The target is a YruB family glutaredoxin.

Target sequence: MQHPKIQIYTTPSCPWCKKAKSYFRELGIDFKEIDVSKDQKAAEELVRKTHQMGVPVIQIGNQYVIGFDKNKIERLLGIN

Starting binder, a 91-residue minibinder: GFSPDEREILGYELANAAALFPKRLAPVARALSEAGRALREGGSRRELRRAMRRFRRAERRAARDPVFRRNFRALMRNPLFRRLYDAVVNQ

Backbone model:
């Protein structure tokens, strides 16, 4: 099964980040978690690409979903 | 002032923003964390203003740092943060 690369930008105390990770796990979809509090290069990229400082940010291929926007995620993955 | 919902939203947003600053900008991160905590934990207008004055002091020292400049521009796109910042600057 092929799907685009998925990365989730998080911080340690982010409730919606936990919900986003649980969602992908329940779907059986692999993802990489990037804790921006421990990765300054990733933190700078997140702000540069999205022009905002909130988490989660869910990268699907070359697209960035700001927040846990389930409808947008599903559209980008081609489900529902 | 801020409504209870606005305090909750902005409080979390500042805590998250604080996490995105490098160690060399620790005073900025600490001021944002303090402001976020005051918003979420029922802090007074005075406590919140004190945190934002610390942010302003740290901002002056960090003004030429390119990471600070990008992050500050991102923060100022947030209407709730802009209201908070303006309240201290225009006092």
């Amino acid at each position: 099964m092929q799907h685009p690369k998925i990365q989730i930008y998080t911080t340690p105390s982010c409730p919606w980040c936990k919900k986003a990770k649980s969602y992908f796990r329940e779907l059986g979809i692999d993802f990489k978690e990037i804790d921006v509090s421990k990765d300054q290069k990733a933190a700078e990229e997140l702000v540069r690409k999205t022009h905002q400082m909130g988490v989660p940010v869910i990268q699907i291929g070359n697209q960035y979903v700001i927040g846990f926007d389930k409808n947008k995620i599903e559209r980008l993955l081609g489900i529902n | 002032g801020f409504s209870p919902d606005e305090r909750e939203i902005l409080g979390y947003e500042l805590a998250n923003a604080a996490a995105l600053f490098p160690k060399r900008l620790a005073p900025v991160a600490r001021a944002l964390s303090e402001a976020g905590r005051a918003l979420r934990e029922g802090g007074s207008r005075r406590e919140l203003r004190r945190a934002m004055r610390r942010f302003r002091r740290a901002e002056r020292r960090a003004a030429r740092d390119p990471v600070f400049r990008r992050n500050f521009r991102a923060l100022m796109r947030n209407p709730l943060f802009r209201r908070l910042y303006d309240a201290v600057v225009n006092q």

All structures and binding effects here are predicted rather than measured, and may be mistaken.

The first trial makes the substitution A74R in the starting design, our initial template. A74, on the binder's fourth helix, rests against the target's Q52 and M53. Relative to the template, predicted binding deteriorates sharply. The variant has no reliable docked position, so its contacts are unknown. Probably a long, charged arginine cannot fit where a methyl group sat.

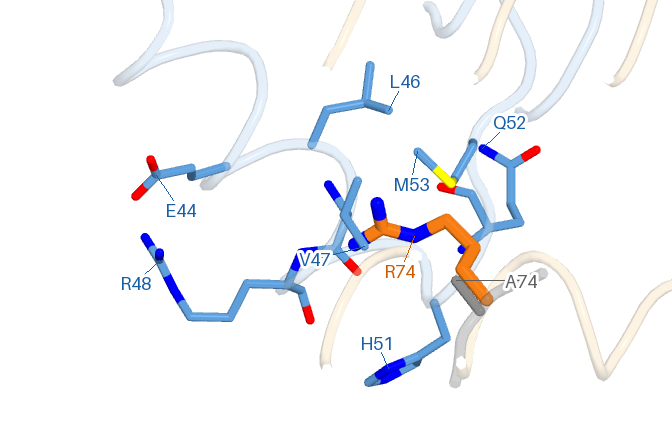
A74R laid onto the template's pose near the target's H51, Q52 and M53, with the old side chain gray, the new one orange and target residues blue. Dashes in these pictures mark polar contacts in a single prediction; the discussion ignores those that don't recur across predictions.

F21S replaces a phenylalanine in the loop after the binder's first helix, where it lies against the target's M53. In this mutant, predicted binding is diminished. Serine only grazes the target's Q40, and the binder's N16 loses its contacts with T11 and V55. A small polar residue may give this end of the helix too little support.

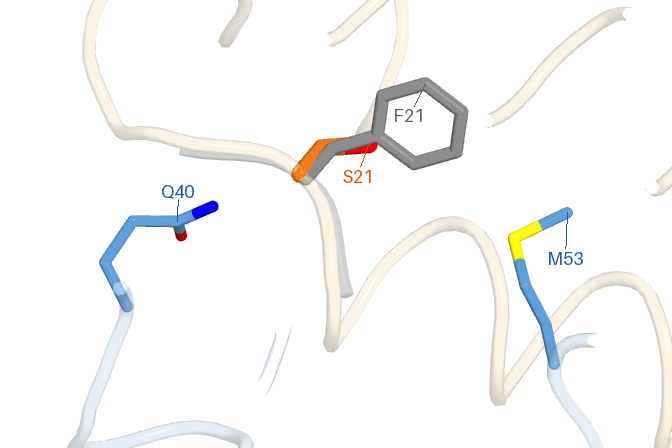
F21S with the target's Q40 and M53.

Next comes N71W, on the fourth helix, where asparagine touches the target's M53. Carrying it, the binder is expected to attach much less firmly. Tryptophan reaches A43, E44 and V47 as well as M53, and the binder's N16 gains a hydrogen bond to S13, while its V67 leaves E44. The added contacts don't explain the decline, though the bulky double ring may be wedging the helix out of place.

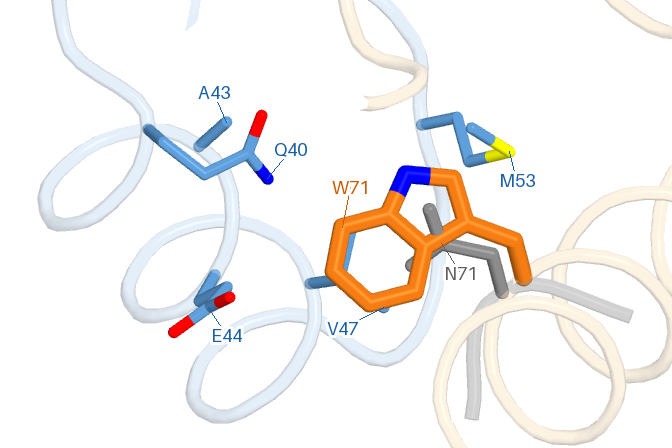
N71W with the target's A43, E44, V47 and M53.

A17L enlarges an alanine on the first helix that also sits against the target's M53. The change seems to hurt predicted binding badly, and no dependable pose emerges. Leucine is normally a good partner for methionine, so the likely problem is a lack of room.

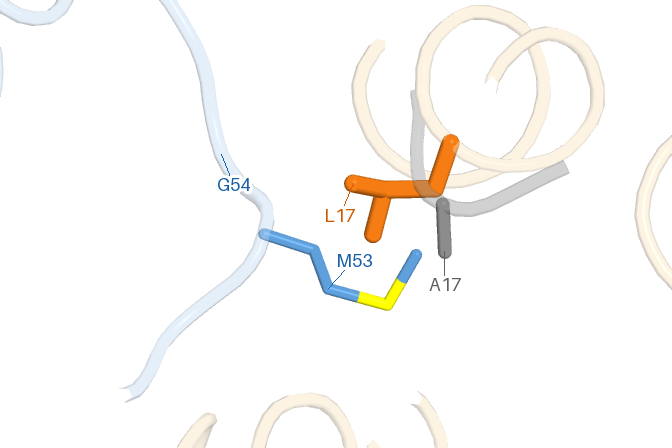
A17L with the target's M53 and G54.

One helical turn earlier, E13Y replaces a glutamate that has no consistent contact with the target. The variant's modelled grip tightens. Tyrosine lies against the target's M53 and G54 and hydrogen bonds to the M53 backbone. Glycine leaves the main chain exposed, which plausibly suits a flat ring with a polar tip. E13Y joins the template.

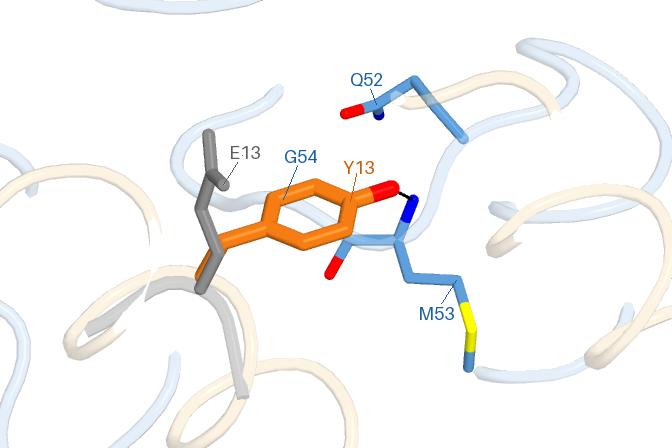
E13Y with the target's Q52, M53 and G54.

L20Y alters a first-helix leucine that touches the target's V36, A43 and M53 and makes a backbone hydrogen bond with Q40. Computed binding improves over the template. Tyrosine keeps those contacts, extends to L46, V47 and V55, and hydrogen bonds to the backbone of G54. It appears to fill a hydrophobic pocket more completely while finding a partner for its hydroxyl. The template now carries E13Y and L20Y.

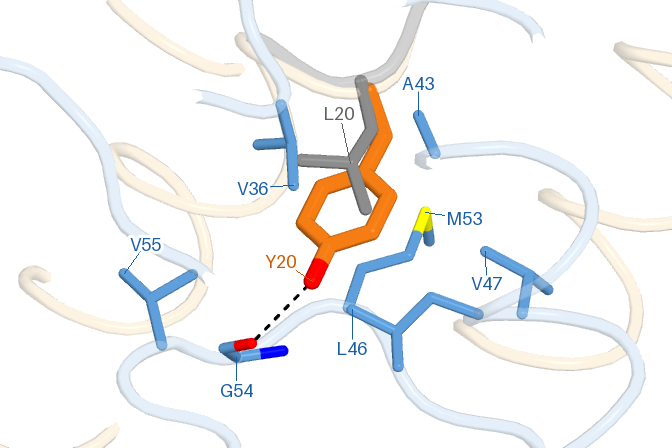
L20Y among the target's V36, A43, L46, V47, M53, G54 and V55.

F21L returns to the loop phenylalanine beside the target's M53. Predicted binding is essentially preserved, and the template keeps F21. Like serine before it, leucine gives up M53 and just brushes Q40, so that contact looks dispensable. Hydrophobic bulk, perhaps steadying the binder's own loop, may be what serine lacked.

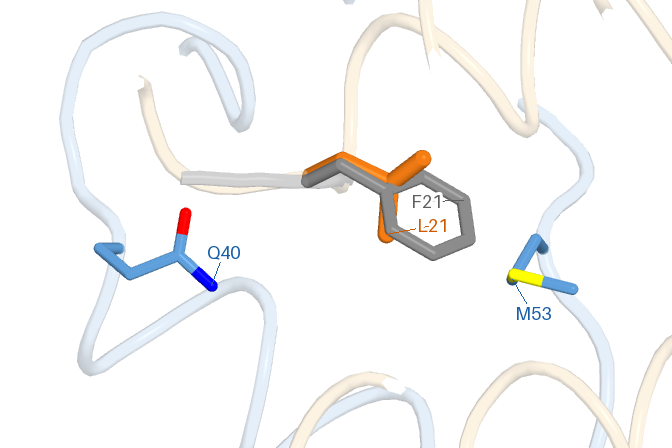
F21L with the target's Q40 and M53.

V67H changes a fourth-helix valine that leans on the target's E44. With histidine there, the binder is predicted to hold on far less firmly. The new side chain still touches E44 and even hydrogen bonds to it, so the contacts offer no explanation. A hydrogen bond to a surface glutamate may simply be worth little when water can do the same job.

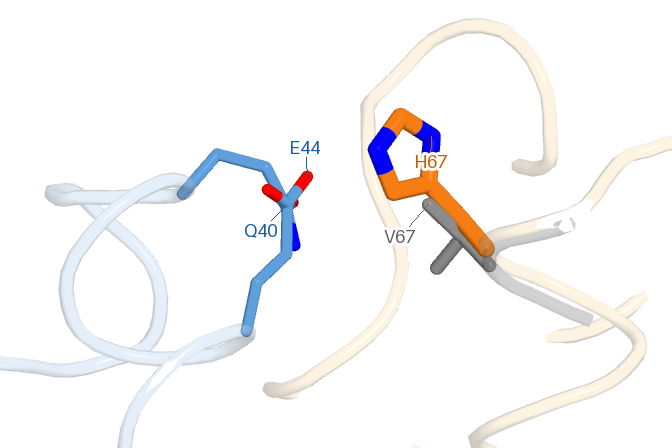
V67H with the target's Q40 and E44.

L75M swaps another fourth-helix residue, a leucine touching the target's M53. The change seems to do little to predicted binding and is not kept. Methionine still meets M53. Elsewhere the binder's Y13 loses its contacts, while its Y12, N16 and A74 pick up the target's P15, T11 and M53, respectively. These shifts may cancel, with one flexible hydrophobic side chain standing in for another.

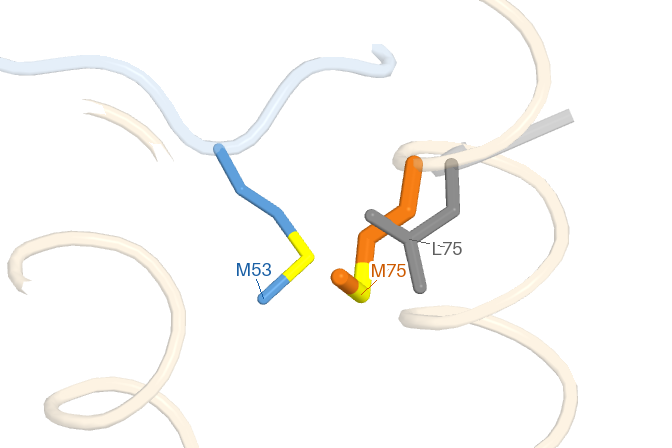
L75M with the target's M53.

Back on the first helix, N16W replaces an asparagine that in this template touches only the target's V55. The predicted grip loosens. Tryptophan keeps V55 and adds G54 without any listed loss, so the cause is unclear. It may be too large to settle comfortably against this loop.

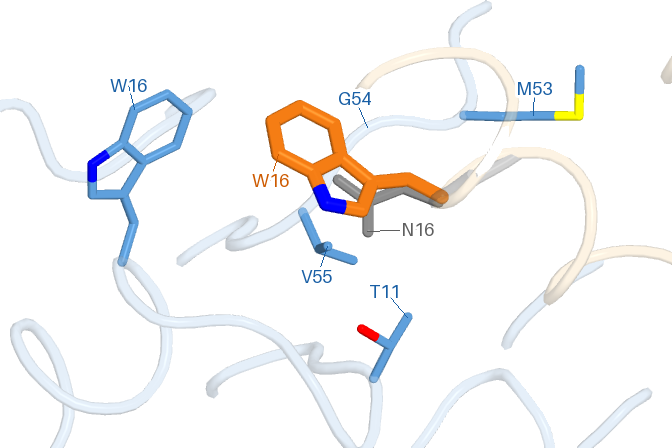
N16W with the target's T11, G54 and V55.

Y20T shrinks the tyrosine that fills the target's hydrophobic pocket and bonds to the G54 backbone. Against the template, modelled binding deteriorates steeply. Threonine retains A43, V47, M53 and the backbone bond with Q40, but loses V36, L46, V55 and the bond to G54. It probably leaves much of the pocket empty, and its branched shape is also less favorable in a helix.

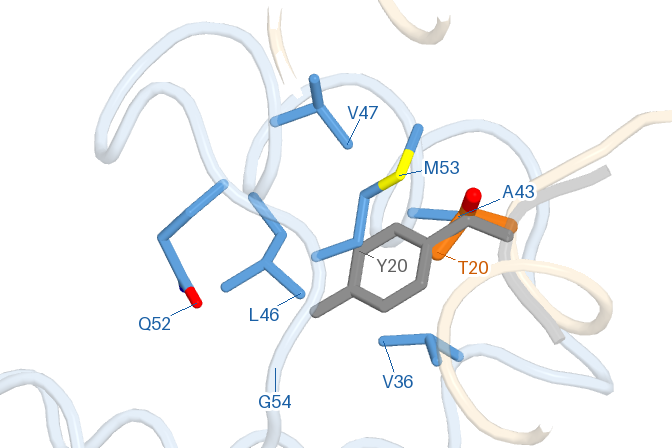
Y20T among the target's V36, A43, L46, V47, M53 and G54.

L75I tries an isomer of the leucine next to the target's M53. Computed binding is about the same in this mutant, and L75 stays. Isoleucine makes the same contact. Together with methionine, it suggests that the exact shape of a medium-sized hydrophobic residue matters little here.

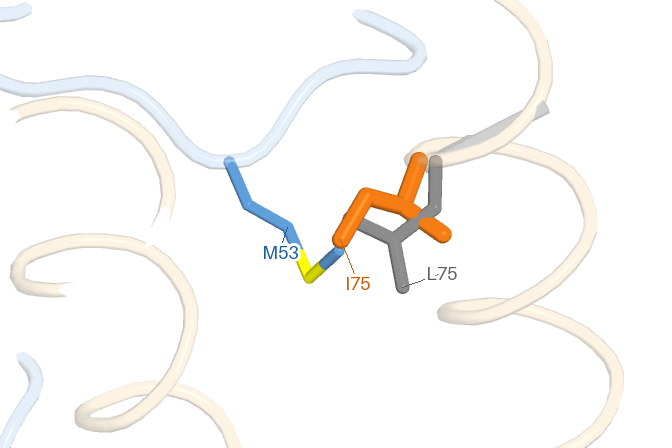
L75I with the target's M53.

Y20W puts a larger ring in place of the pocket tyrosine, which reaches from the target's V36 to G54 and V55. This binder is expected to attach less firmly. Tryptophan keeps most of the pocket contacts but loses V55, and bonds to the backbone of M53 instead of G54. The binder's Y13 comes away from the target, although its A74 gains M53 and its R77 bonds to the H51 backbone. The wider ring seems to fit only by shifting the surrounding interface.

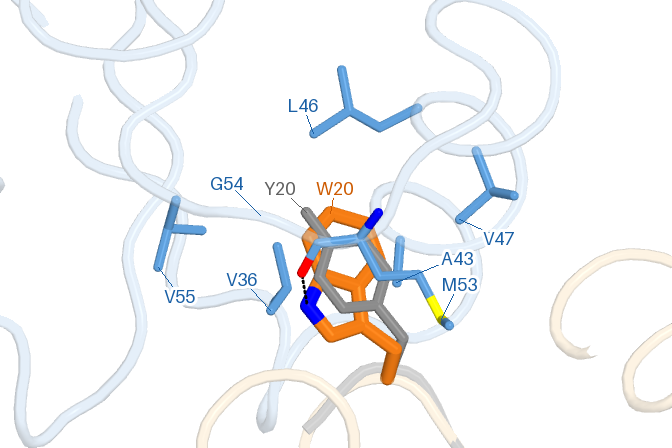
Y20W among the target's V36, A43, L46, V47, M53, G54 and V55.

The next trial combines Y20M and R70L. The binder's Y20 occupies the pocket, while R70, on the fourth helix, lies against the target's V47 and R48, close to the latter's positive charge. Together the changes seem to leave predicted binding about where it was, and neither is kept.

Methionine falls back to the contacts of the original leucine, L70 touches E44, V47 and R48, and the binder's Y12 gains P15. Relief of charge repulsion might offset a less well filled pocket, but neither substitution is tested alone.

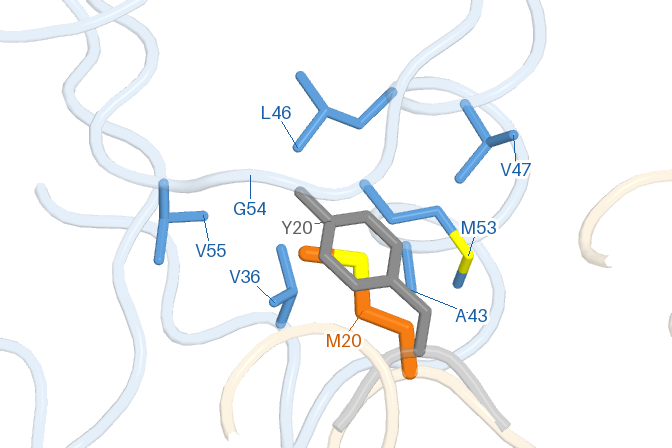
Y20M among the target's V36, A43, M53 and G54.

A19L lengthens a first-helix alanine that touches the target's S37. The modelled grip neither tightens nor loosens appreciably, so the template is unchanged. Leucine keeps S37 and adds T11. Both are small polar residues, which probably offer little reward for extra hydrophobic surface.

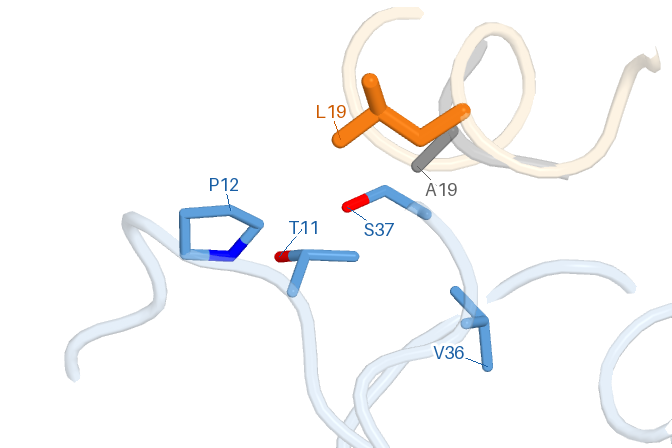
A19L with the target's T11 and S37.

A17Q puts a polar side chain in place of the alanine against the target's M53. Predicted binding deteriorates greatly. Glutamine touches M53 and bonds to its backbone, but the binder's Y13 loses its own bond there and its contacts with M53 and G54. New contacts from the binder's Y12 to P15 and A74 to M53 do not make up the difference. Since leucine also fared badly, size is the likeliest obstacle at position 17.

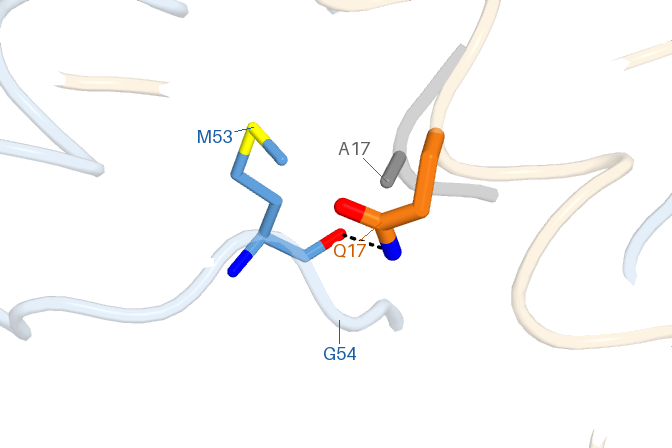
A17Q with the target's M53 and G54.

N16H and N71Y arrive together, one on each contacting helix, replacing asparagines that touch the target's V55 and M53, respectively. In the double mutant, predicted binding is enhanced, and both substitutions enter the template.

H16 hydrogen bonds to the target's T11 and touches C14 and V55. Y71 lies against E44, V47 and M53 and bonds to the E44 backbone, while the binder's A74 gains M53. Tryptophan did poorly at both positions in earlier templates, so single rings may be a better fit, though the credit cannot be divided between the two substitutions.

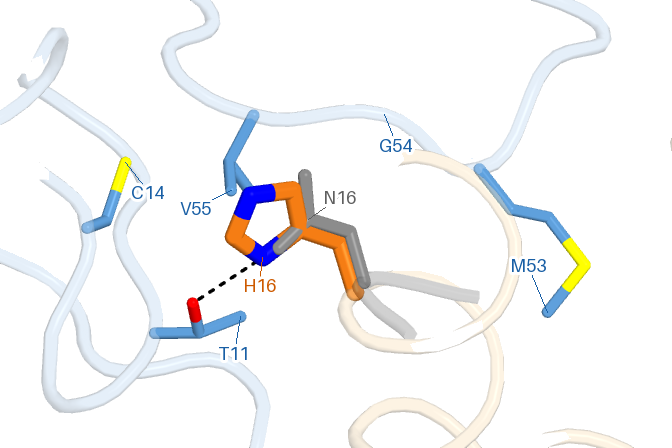
N16H with the target's T11, C14 and V55.

L75Y brings an aromatic ring to the leucine position beside the target's M53. Carrying it, the binder is predicted to attach less firmly. Tyrosine still touches M53, but the binder's Y71 loses its bond to the E44 backbone. A position that tolerated methionine and isoleucine may lack room for a ring, particularly with Y71 now one turn away.

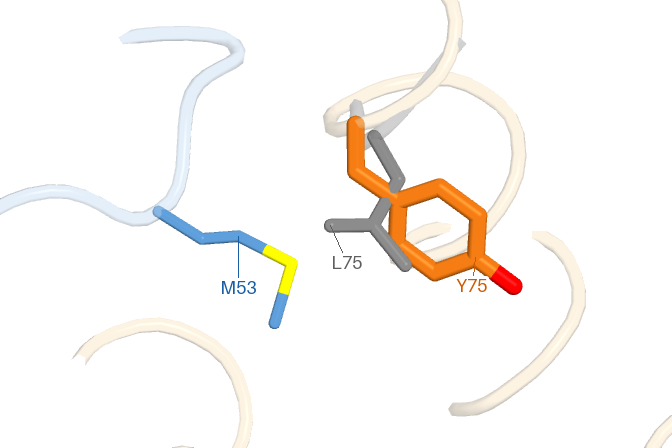
L75Y with the target's M53.

H16F replaces the binder histidine that bonds to the target's T11 and touches C14 and V55. The change seems to make no real difference to computed binding, and H16 stays. Phenylalanine loses the hydrogen bond, keeps C14 and V55, and reaches the target's W16, which the binder's Y12 now touches too. Aromatic packing may be compensating for the lost bond.

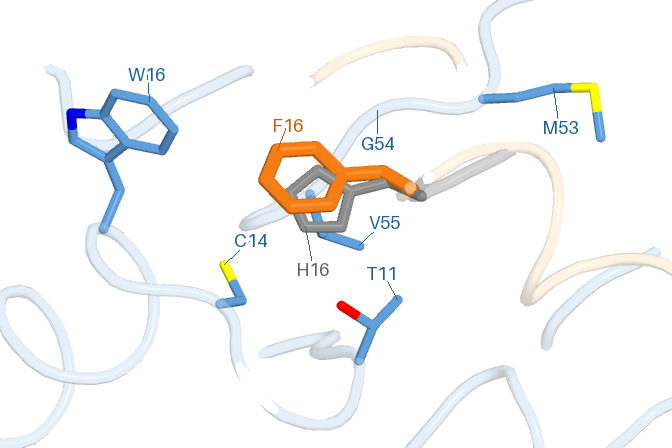
H16F with the target's T11, C14, W16 and V55.

The best design overall carries E13Y, N16H, L20Y and N71Y. It is predicted to bind far better than the starting design, with a confidently modelled interface.

Final sequence: GFSPDEREILGYYLAHAAAYFPKRLAPVARALSEAGRALREGGSRRELRRAMRRFRRAERRAARDPVFRRYFRALMRNPLFRRLYDAVVNQ

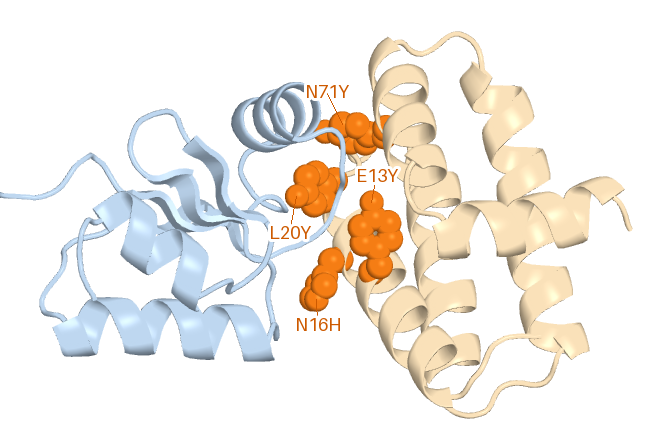
The final complex, with the target pale blue, the binder pale orange and the side chains that differ from the start as orange spheres.

The predictions favor a binder that surrounds the target's M53 with two helices and fills the pocket lined by V36, A43, L46 and V47. Tyrosine is the best single choice tried for that pocket, at binder position 20, where it also bonds to the G54 backbone. Another tyrosine, at 13, covers M53 and G54. Histidine at 16 and tyrosine at 71 are favored as a pair, and phenylalanine serves about as well at 16. All three tyrosines combine packing with a hydrogen bond to the target's backbone.

Around these residues, the models prefer alanine at 17 and 74, close against M53, and a medium-sized hydrophobic side chain at 75. Position 21 accepts phenylalanine or leucine, and 19 accepts alanine or leucine. They disfavor larger residues at 17, arginine at 74, tryptophan at 16, 20 or 71, threonine at 20, serine at 21, histidine at 67 and tyrosine at 75. Several of those substitutions add contacts yet weaken predicted binding, so an extra contact appears to pay only when the side chain fits the space available.